The target is a universal stress protein from Anthocerotibacteraceae, and the sequence modelled here may be only one domain of it. Universal stress proteins are a widespread family associated with bacterial stress responses.

Target sequence: MFRKLLVPMDFSAAALEACRIATELAQSGGATLWLLKIIEPSQETLNLEPMMALGAQQMFHDLDEQLLDANHTRLDALAQTLRDQGIPVETTVARGHPQDLVCRLAEDQGVDLIVMGSRGLGAFKQLFLGSVSNYVLQHASCPVLITRAPGSEPLN

The binder is a 65-residue minibinder that pairs a small β-sheet with one long helix. It started from this sequence.

Starting binder sequence: EEEEKLIERYELEGFEIEEYEINGKTVLVIREKDDDEFNAYVPRKGVDEEDLKEILKALKALKAR

In silico complex, binder last:
């Protein structure tokens, strides 16, 4: 019986499908959903170090705060839709590498099932296409359900 | 080629289930007949039948619409 489900959410079709499946599991078992949006390191957004050295740090900080707020707003909107269906939903927006964060947070928070999408199942023999999904499948301490997006990848 | 070993194939609750062993882990490939899409379930302590049926029930509920 699943009581706490983790759904990594990047708002792709695959992640939304995973969320729909997790919602059905939560409704039937009375589980809590945990929606996790991970912001990967912004990278070297175009070599930010020169801008930081020239005093653009304030502008970057302000943009970073806006990014966090936007992600929280979007994730909360999805969560509220699910809560309107009677499902307890928690949300988290965190920075970091998806593969490490998903596994660590699932273990630390006592997650019973990770439900995440995979765009890689088209390669049947490998069963994986996403490096994050493959890593989570191999390293998570709890069960994993890997879901496909509705309707196959475009053939074009 | 990586070692993928089909252990068993059966039907349950209207789904075709293929049990594989991949890199020492049990992986269940779950699909409906004639469906290109499938889901993969990786248990940690072997297959718990109640947990599997709960997953299948959720998948069936989504498709019943």

Every structure and every binding outcome described here was computed, and none was measured at the bench.

The site on the target has three parts. The first is a greasy patch built from Phe124, Leu127 and Phe128 on one helix and Leu137 on another. The second is an exposed strand edge, Val144 to Thr147, with Pro143 before it and Arg148 after it. The third is the face formed by Phe2, Arg20, Ile21, Glu24 and Leu25. In the starting model the binder's strands covered the first part, its strand 4 paired with the second, and its helix lay along the third. Each round below tested one mutation against the working design, meaning the best sequence so far.

The first round took Lys25→Leu, in strand 3 of the binder. Lys25 lay against the target's Leu137. The mutation likely made the binder tighter than the starting design, so it was carried forward. Leu25 kept the contact with Leu137, while the binder's Glu4 and Val27 both gained contact with the target's Phe124. A plausible reason is that a greasy side chain suits Leu137 better than a charged one.

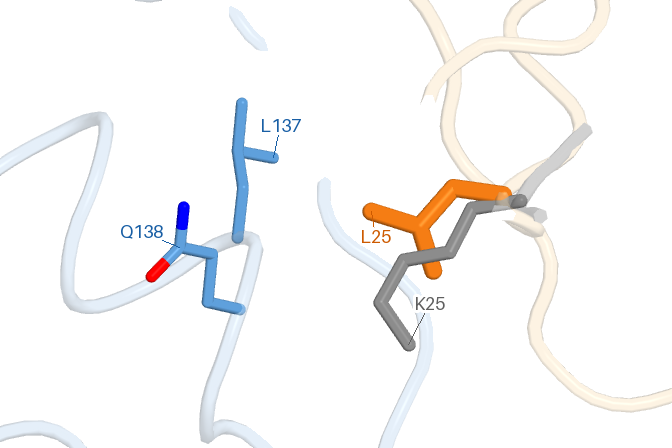
Lys25→Leu on the binder, with the old side chain in gray, the new one in orange, and the target's Leu137 and Gln138 in blue. Throughout, dashed lines are the polar contacts of just the one model drawn; only those that persist from model to model count as bonds in the text.

The second round took Tyr41→Ile, in strand 4, the strand that pairs with the target's edge. Tyr41 touched the target's Phe2 and Pro143. The mutation was expected to weaken binding, and the working design stayed as it was. Ile41 moved to Leu127 and formed a backbone hydrogen bond with Ile146, but the whole pose shifted and the binder's Ile22 and Val27 lost Phe124. The smaller side chain, with no aromatic ring, probably could not replace Tyr41 against Phe2 and Pro143.

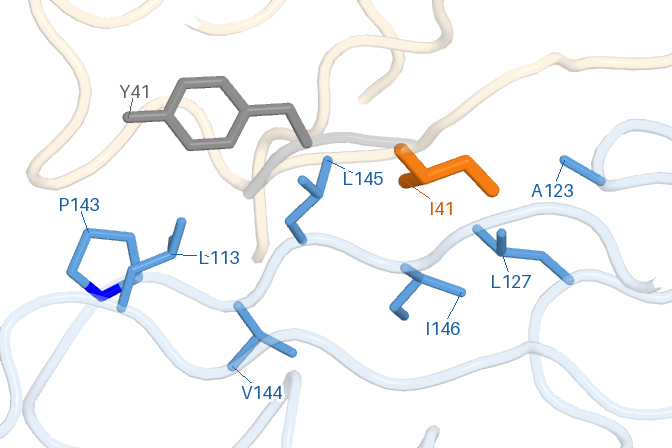
Tyr41→Ile on the binder, near the target's Leu127, Pro143 and Ile146.

The third round took Asn39→Arg, at the start of strand 4. The side chain of Asn39 hydrogen-bonded to the backbone of the target's Arg148. In the models, the sequence containing Asn39→Arg bound the target more loosely than the working design, and it was dropped. Arg39 did form a salt bridge with the target's Glu17 and touched Thr147, but the binder's Glu4, Ile22 and Val27 all lost Phe124. One likely factor is that the mutation placed a positive charge near Arg148, which is itself positive.

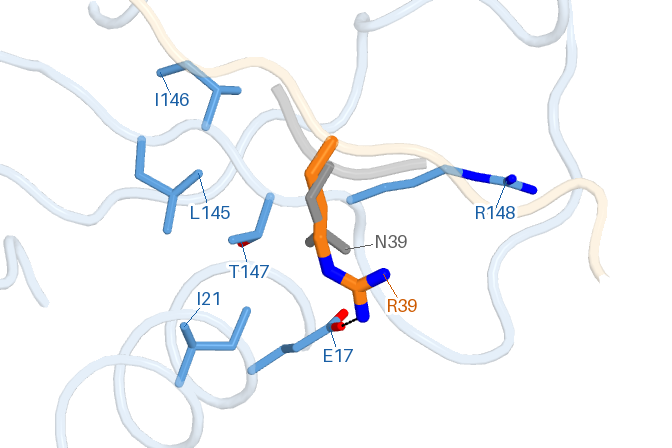
Asn39→Arg on the binder, near the target's Glu17, Thr147 and Arg148.

The fourth round took Phe38→Pro, in the loop just before strand 4. Phe38 packed against the target's Phe124. The mutation likely made the binder far looser than the working design, which was kept. Pro38 had only slight contact with Arg148, the pose shifted, and Glu4 and Val27 lost Phe124, although new backbone hydrogen bonds appeared at Glu37, Asn39 and Tyr41. The loss of a large aromatic side chain from a greasy patch probably accounts for much of this.

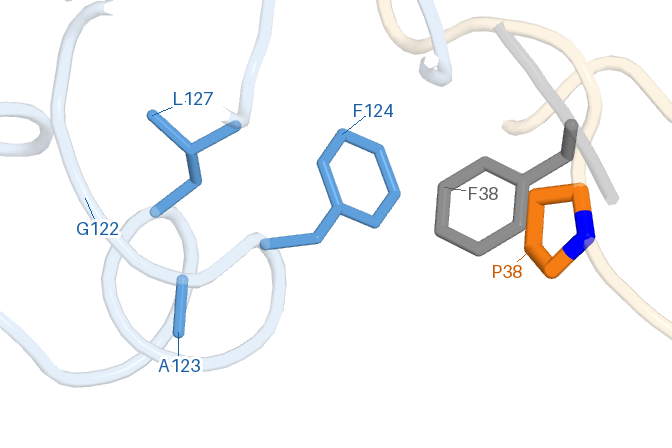
Phe38→Pro on the binder, near the target's Gly122, Ala123, Phe124 and Leu127.

The fifth round took Lys53→Arg, on the binder's helix. Lys53 had no lasting contact with the target. The mutation was expected to leave binding as it was, and the working design did not change. Arg53 found no lasting contact either, and the one recorded difference was that Val27 lost Phe124. Exchanging one positive side chain for another, away from the target, would be expected to matter little.

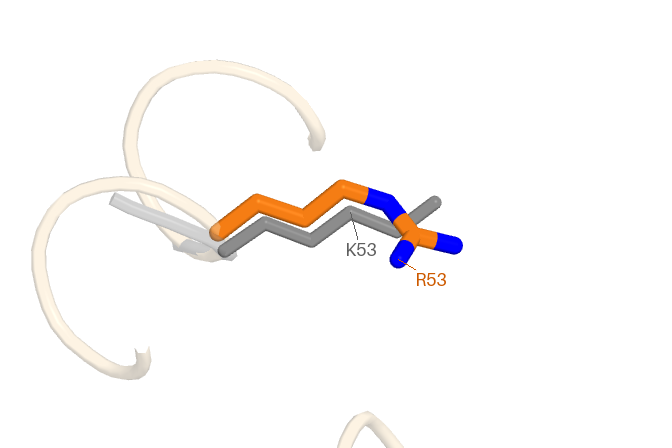
Lys53→Arg on the binder's helix, with no target residue close enough to be drawn.

The sixth round took Pro43→Ala, in the loop that follows strand 4. Pro43 only grazed the target's Pro143. The sequence containing Pro43→Ala was predicted to bind the target more loosely, and the working design stood. Ala43 reached Leu137 and formed a backbone hydrogen bond with Val144, yet the pose shifted and Tyr20, Val27 and Val29 all lost Phe124. The contacts at position 43 itself do not explain the result. Proline is stiffer than alanine, so a looser loop may have contributed.

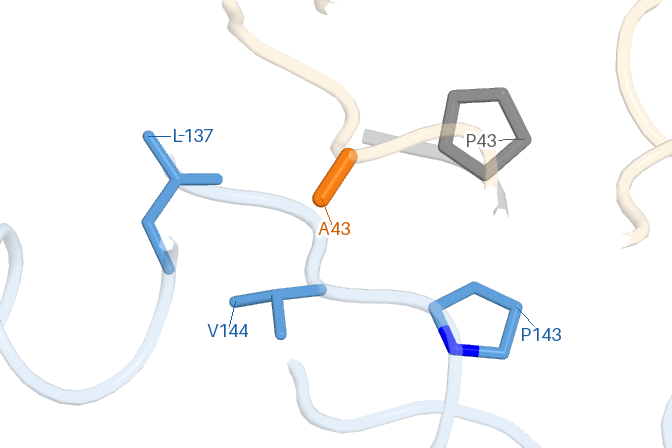
Pro43→Ala on the binder, near the target's Leu137, Pro143 and Val144.

The seventh round took Tyr20→Phe, in strand 2. Tyr20 packed against the target's Phe124. The mutation likely made the binder neither tighter nor looser than the working design, which stayed in place. Phe20 kept the contact with Phe124, and Val27 lost its own. The two side chains differ only by a hydroxyl group, so the aromatic ring is probably what counts here.

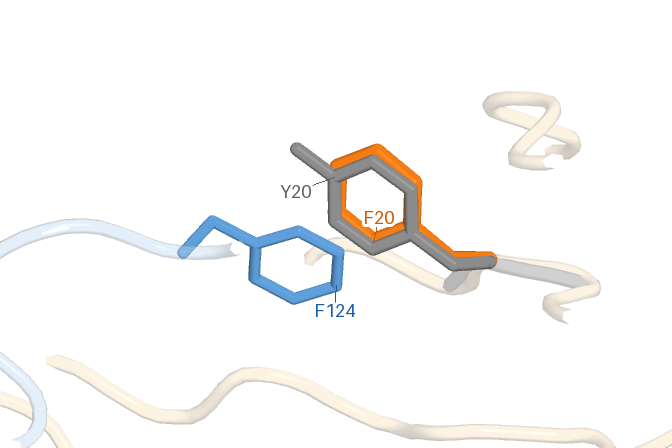
Tyr20→Phe on the binder, facing the target's Phe124.

The eighth round took Val29→Leu, in strand 3. Val29 also packed against Phe124. The mutation was expected to leave binding about the same, so nothing was carried forward. Leu29 still touched Phe124, while Val27 again lost it. Both side chains are greasy and close in size, which fits the small effect.

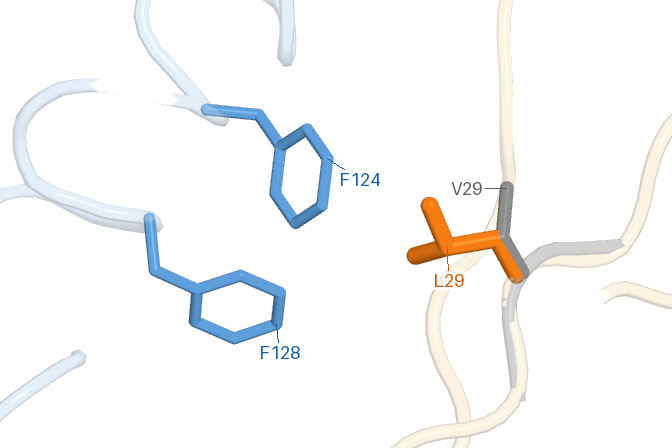
Val29→Leu on the binder, near the target's Phe124 and Phe128.

The ninth round took Glu4→Asp, in the loop near the binder's N-terminus. Glu4 touched the target's Phe124 and Lys125. The sequence containing Glu4→Asp was modelled as binding with essentially unchanged tightness, and the working design kept Glu4. Asp4 made no lasting contact with the target, presumably because its side chain is shorter. The contacts lost at this position seem to have been worth little.

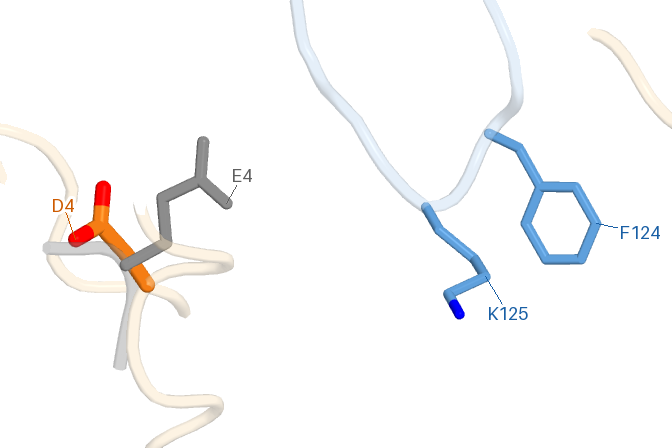
Glu4→Asp on the binder, near the target's Phe124 and Lys125.

The tenth round took Val27→Phe, in strand 3. Val27 lay against Phe124 and Phe128 on the target. The mutation likely made the binder neither tighter nor looser, and the working design kept its valine. Phe27 touched more of the target, adding Leu127 and Leu137 to the two phenylalanines, and the binder's Ala61 gained Glu24. The contacts alone do not say why this brought no predicted gain.

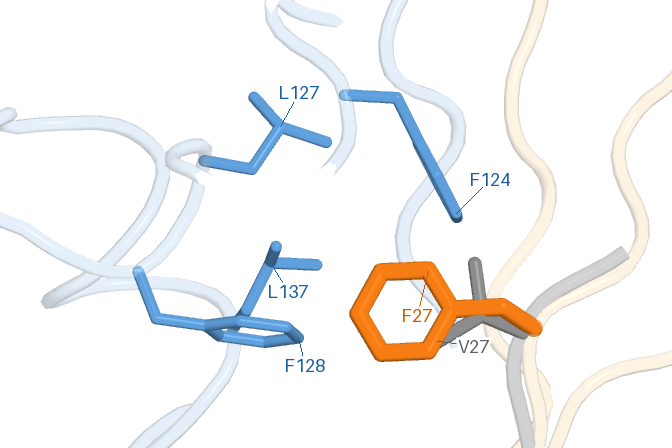
Val27→Phe on the binder, near the target's Phe124, Leu127, Phe128 and Leu137.

The eleventh round took Ile55→Gln, on the helix. Ile55 packed against the target's Phe2 and Leu145. The mutation was expected to weaken binding, and the working design was unchanged. Gln55 held Phe2 and picked up Leu25 but lost Leu145, which Tyr41 now touched instead. A polar side chain is probably a poor match for such greasy neighbors.

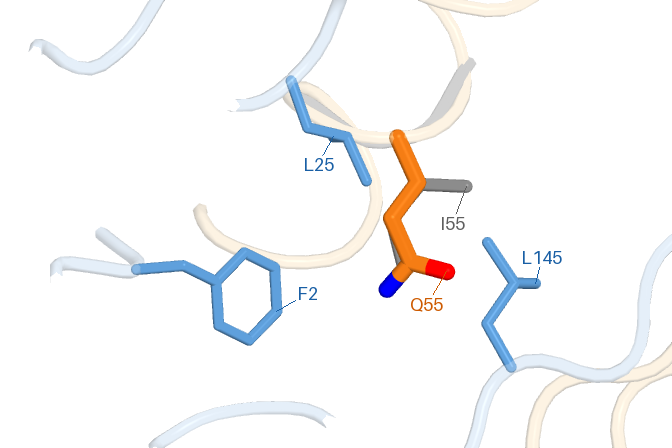
Ile55→Gln on the binder, near the target's Phe2, Leu25 and Leu145.

The twelfth round returned to strand 3 with Val27→Ile, where Val27 touched Phe124 and Phe128. In the computed comparison, the sequence containing Val27→Ile bound the target about as tightly as before, so it was not carried forward. Ile27 had no lasting contact with the target. Taken with the phenylalanine tried here earlier, this suggests that position 27 tolerates greasy side chains of several sizes and that its own contacts count for little.

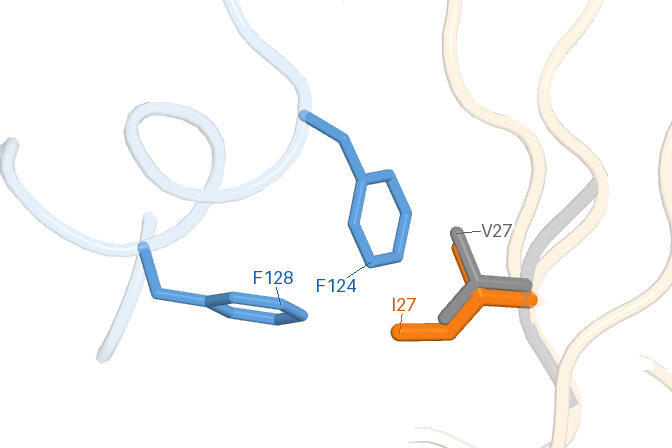
Val27→Ile on the binder, near the target's Phe124 and Phe128.

The thirteenth round took Ile55→Phe, again replacing the isoleucine that met Phe2 and Leu145. The mutation likely made the binder looser than the working design, which kept Ile55. Phe55 stayed on Leu145 and gained Leu25, but it lost Phe2, and Leu59 lost the target's Ile21. Phe55 is greasy, as Ile55 is, so the likelier problem is its size.

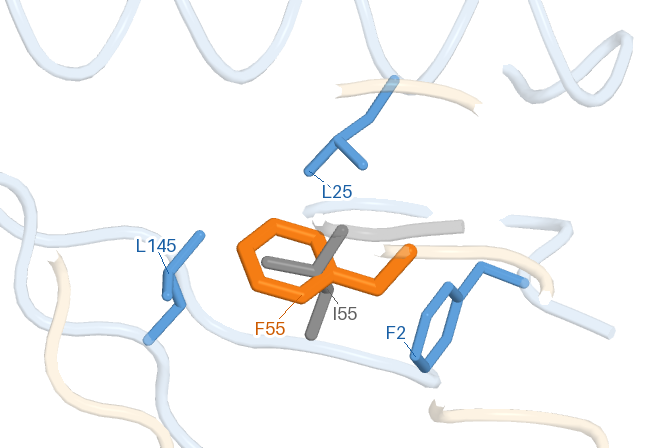
Ile55→Phe on the binder, near the target's Phe2, Leu25 and Leu145.

The fourteenth round took Tyr41→Pro, in strand 4, where Tyr41 touched Phe2 and Pro143. The mutation was expected to weaken binding severely, and it was dropped. The model did not settle on a trustworthy placement for this variant, so its contacts cannot be read. Proline fits poorly within a β-strand and also lacks tyrosine's aromatic ring, and either could have contributed.

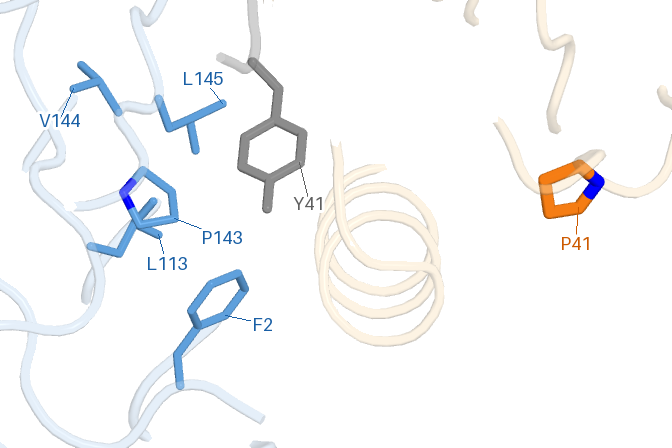
Tyr41→Pro on the binder, laid onto the earlier design's pose near the target's Phe2, Leu113 and Pro143.

The fifteenth round took Ile22→Trp, in strand 2. Ile22 packed against the target's Phe124 and Phe128. The sequence containing Ile22→Trp was predicted to bind the target more tightly, and it became the working design, now carrying both Leu25 and Trp22. Trp22 kept both phenylalanines and added Gln138. Nearby, Asn23 gained a hydrogen bond to Gln138, Glu37 reached Leu121, and Phe38 formed a backbone hydrogen bond with Leu121. A larger aromatic side chain probably covers this aromatic patch more fully.

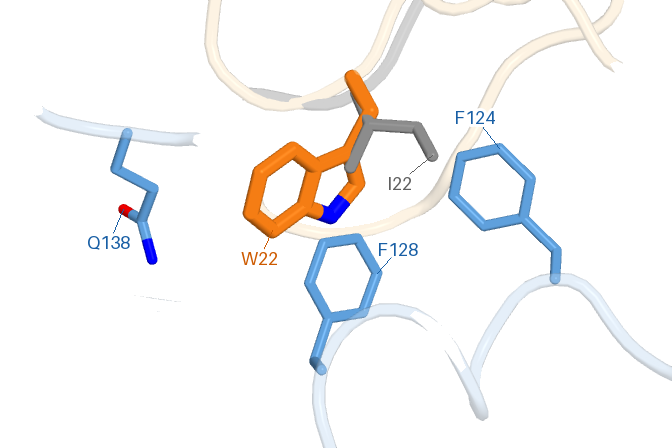
Ile22→Trp on the binder, near the target's Phe124, Phe128 and Gln138.

The sixteenth round tried Phe38→Pro again, this time beside Trp22. Phe38 now touched Leu121, Gly122, Ala123 and Leu127, and its backbone hydrogen-bonded with Leu121. The mutation likely made the binder far looser than the working design, which kept Phe38. Pro38 held only Leu121, the pose shifted, Trp22 lost Phe128, and Asn23 lost its hydrogen bond to Gln138. As before, the missing aromatic bulk is the likeliest cause.

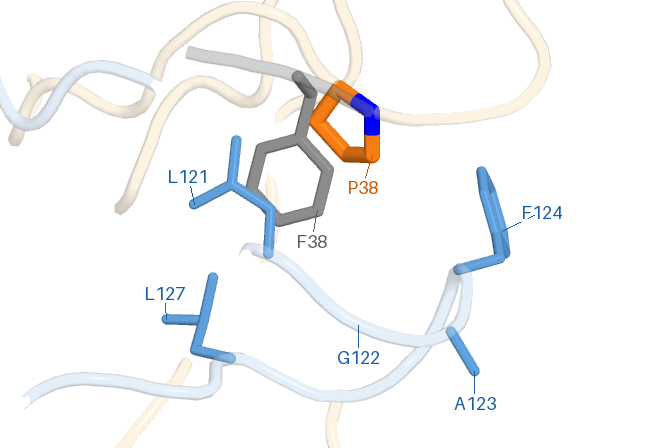
Phe38→Pro on the Trp22 design, near the target's Leu121, Gly122, Ala123 and Leu127.

The seventeenth round took Leu59→Val, on the helix, where Leu59 packed against the target's Ile21. The mutation was expected to leave binding as it was, and the working design stayed the same. Val59, being shorter, had no lasting contact with the target, and Leu62 lost Glu24. The Ile21 contact therefore seems to add little by itself.

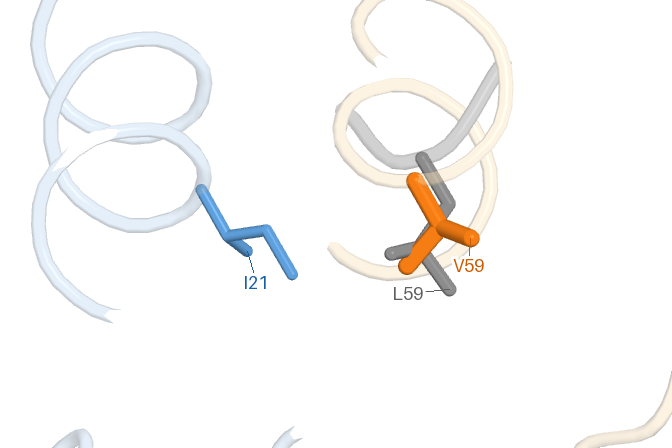
Leu59→Val on the binder's helix, facing the target's Ile21.

The eighteenth round took Arg65→Gln, at the binder's C-terminus, where Arg65 formed a salt bridge with the target's Glu24. The sequence containing Arg65→Gln was computed to bind with about the same tightness, so Arg65 was retained. Gln65, which carries no charge, made only passing contact with Arg20 and Glu24. The salt bridge was probably not a major contributor.

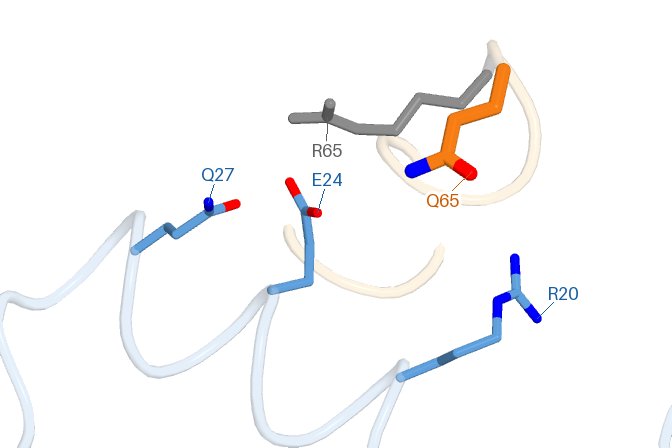
Arg65→Gln on the binder, near the target's Arg20, Glu24 and Gln27.

The best design overall was the one carrying Lys25→Leu and Ile22→Trp, and it was predicted to bind far better than the starting sequence.

Final binder sequence: EEEEKLIERYELEGFEIEEYEWNGLTVLVIREKDDDEFNAYVPRKGVDEEDLKEILKALKALKAR

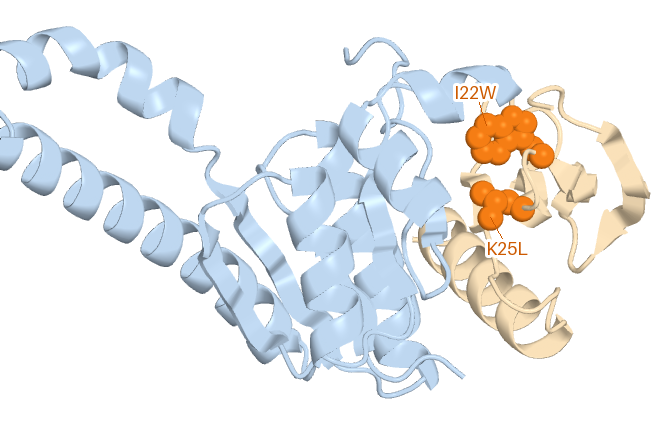
The whole final complex, with the target in pale blue, the binder in pale orange, and the side chains that differ from the start, Trp22 and Leu25, as orange spheres.

The predictions favor a binder that covers the target's greasy helical patch with greasy and aromatic side chains. Position 22, over Phe124 and Phe128, did better with tryptophan than with isoleucine, and position 25, against Leu137, did better with leucine than with lysine. Position 38 wants its phenylalanine, since proline was predicted to be far worse there in both designs that tried it.

Strand 4, along the target's edge, left less room for change. Position 41 favored tyrosine, against Phe2 and Pro143, over isoleucine and, by a wide margin, over proline. Asn39, which holds the backbone of Arg148, was favored over arginine, and Pro43 over alanine, though the reason at 43 is unclear. On the helix, position 55 wants a greasy side chain of medium size, because both polar glutamine and bulkier phenylalanine were predicted to be worse.

Other positions looked forgiving. Conservative swaps at 20, 29 and 53 changed little, as did phenylalanine or isoleucine at 27, and so did the loss of direct contacts at 4, 59 and 65. What to avoid, on this evidence, is proline at 38 or 41, a polar or oversized side chain at 55, and arginine at 39. A new contact is also weak evidence taken alone: several mutations gained one and were still predicted to bind no better, or worse.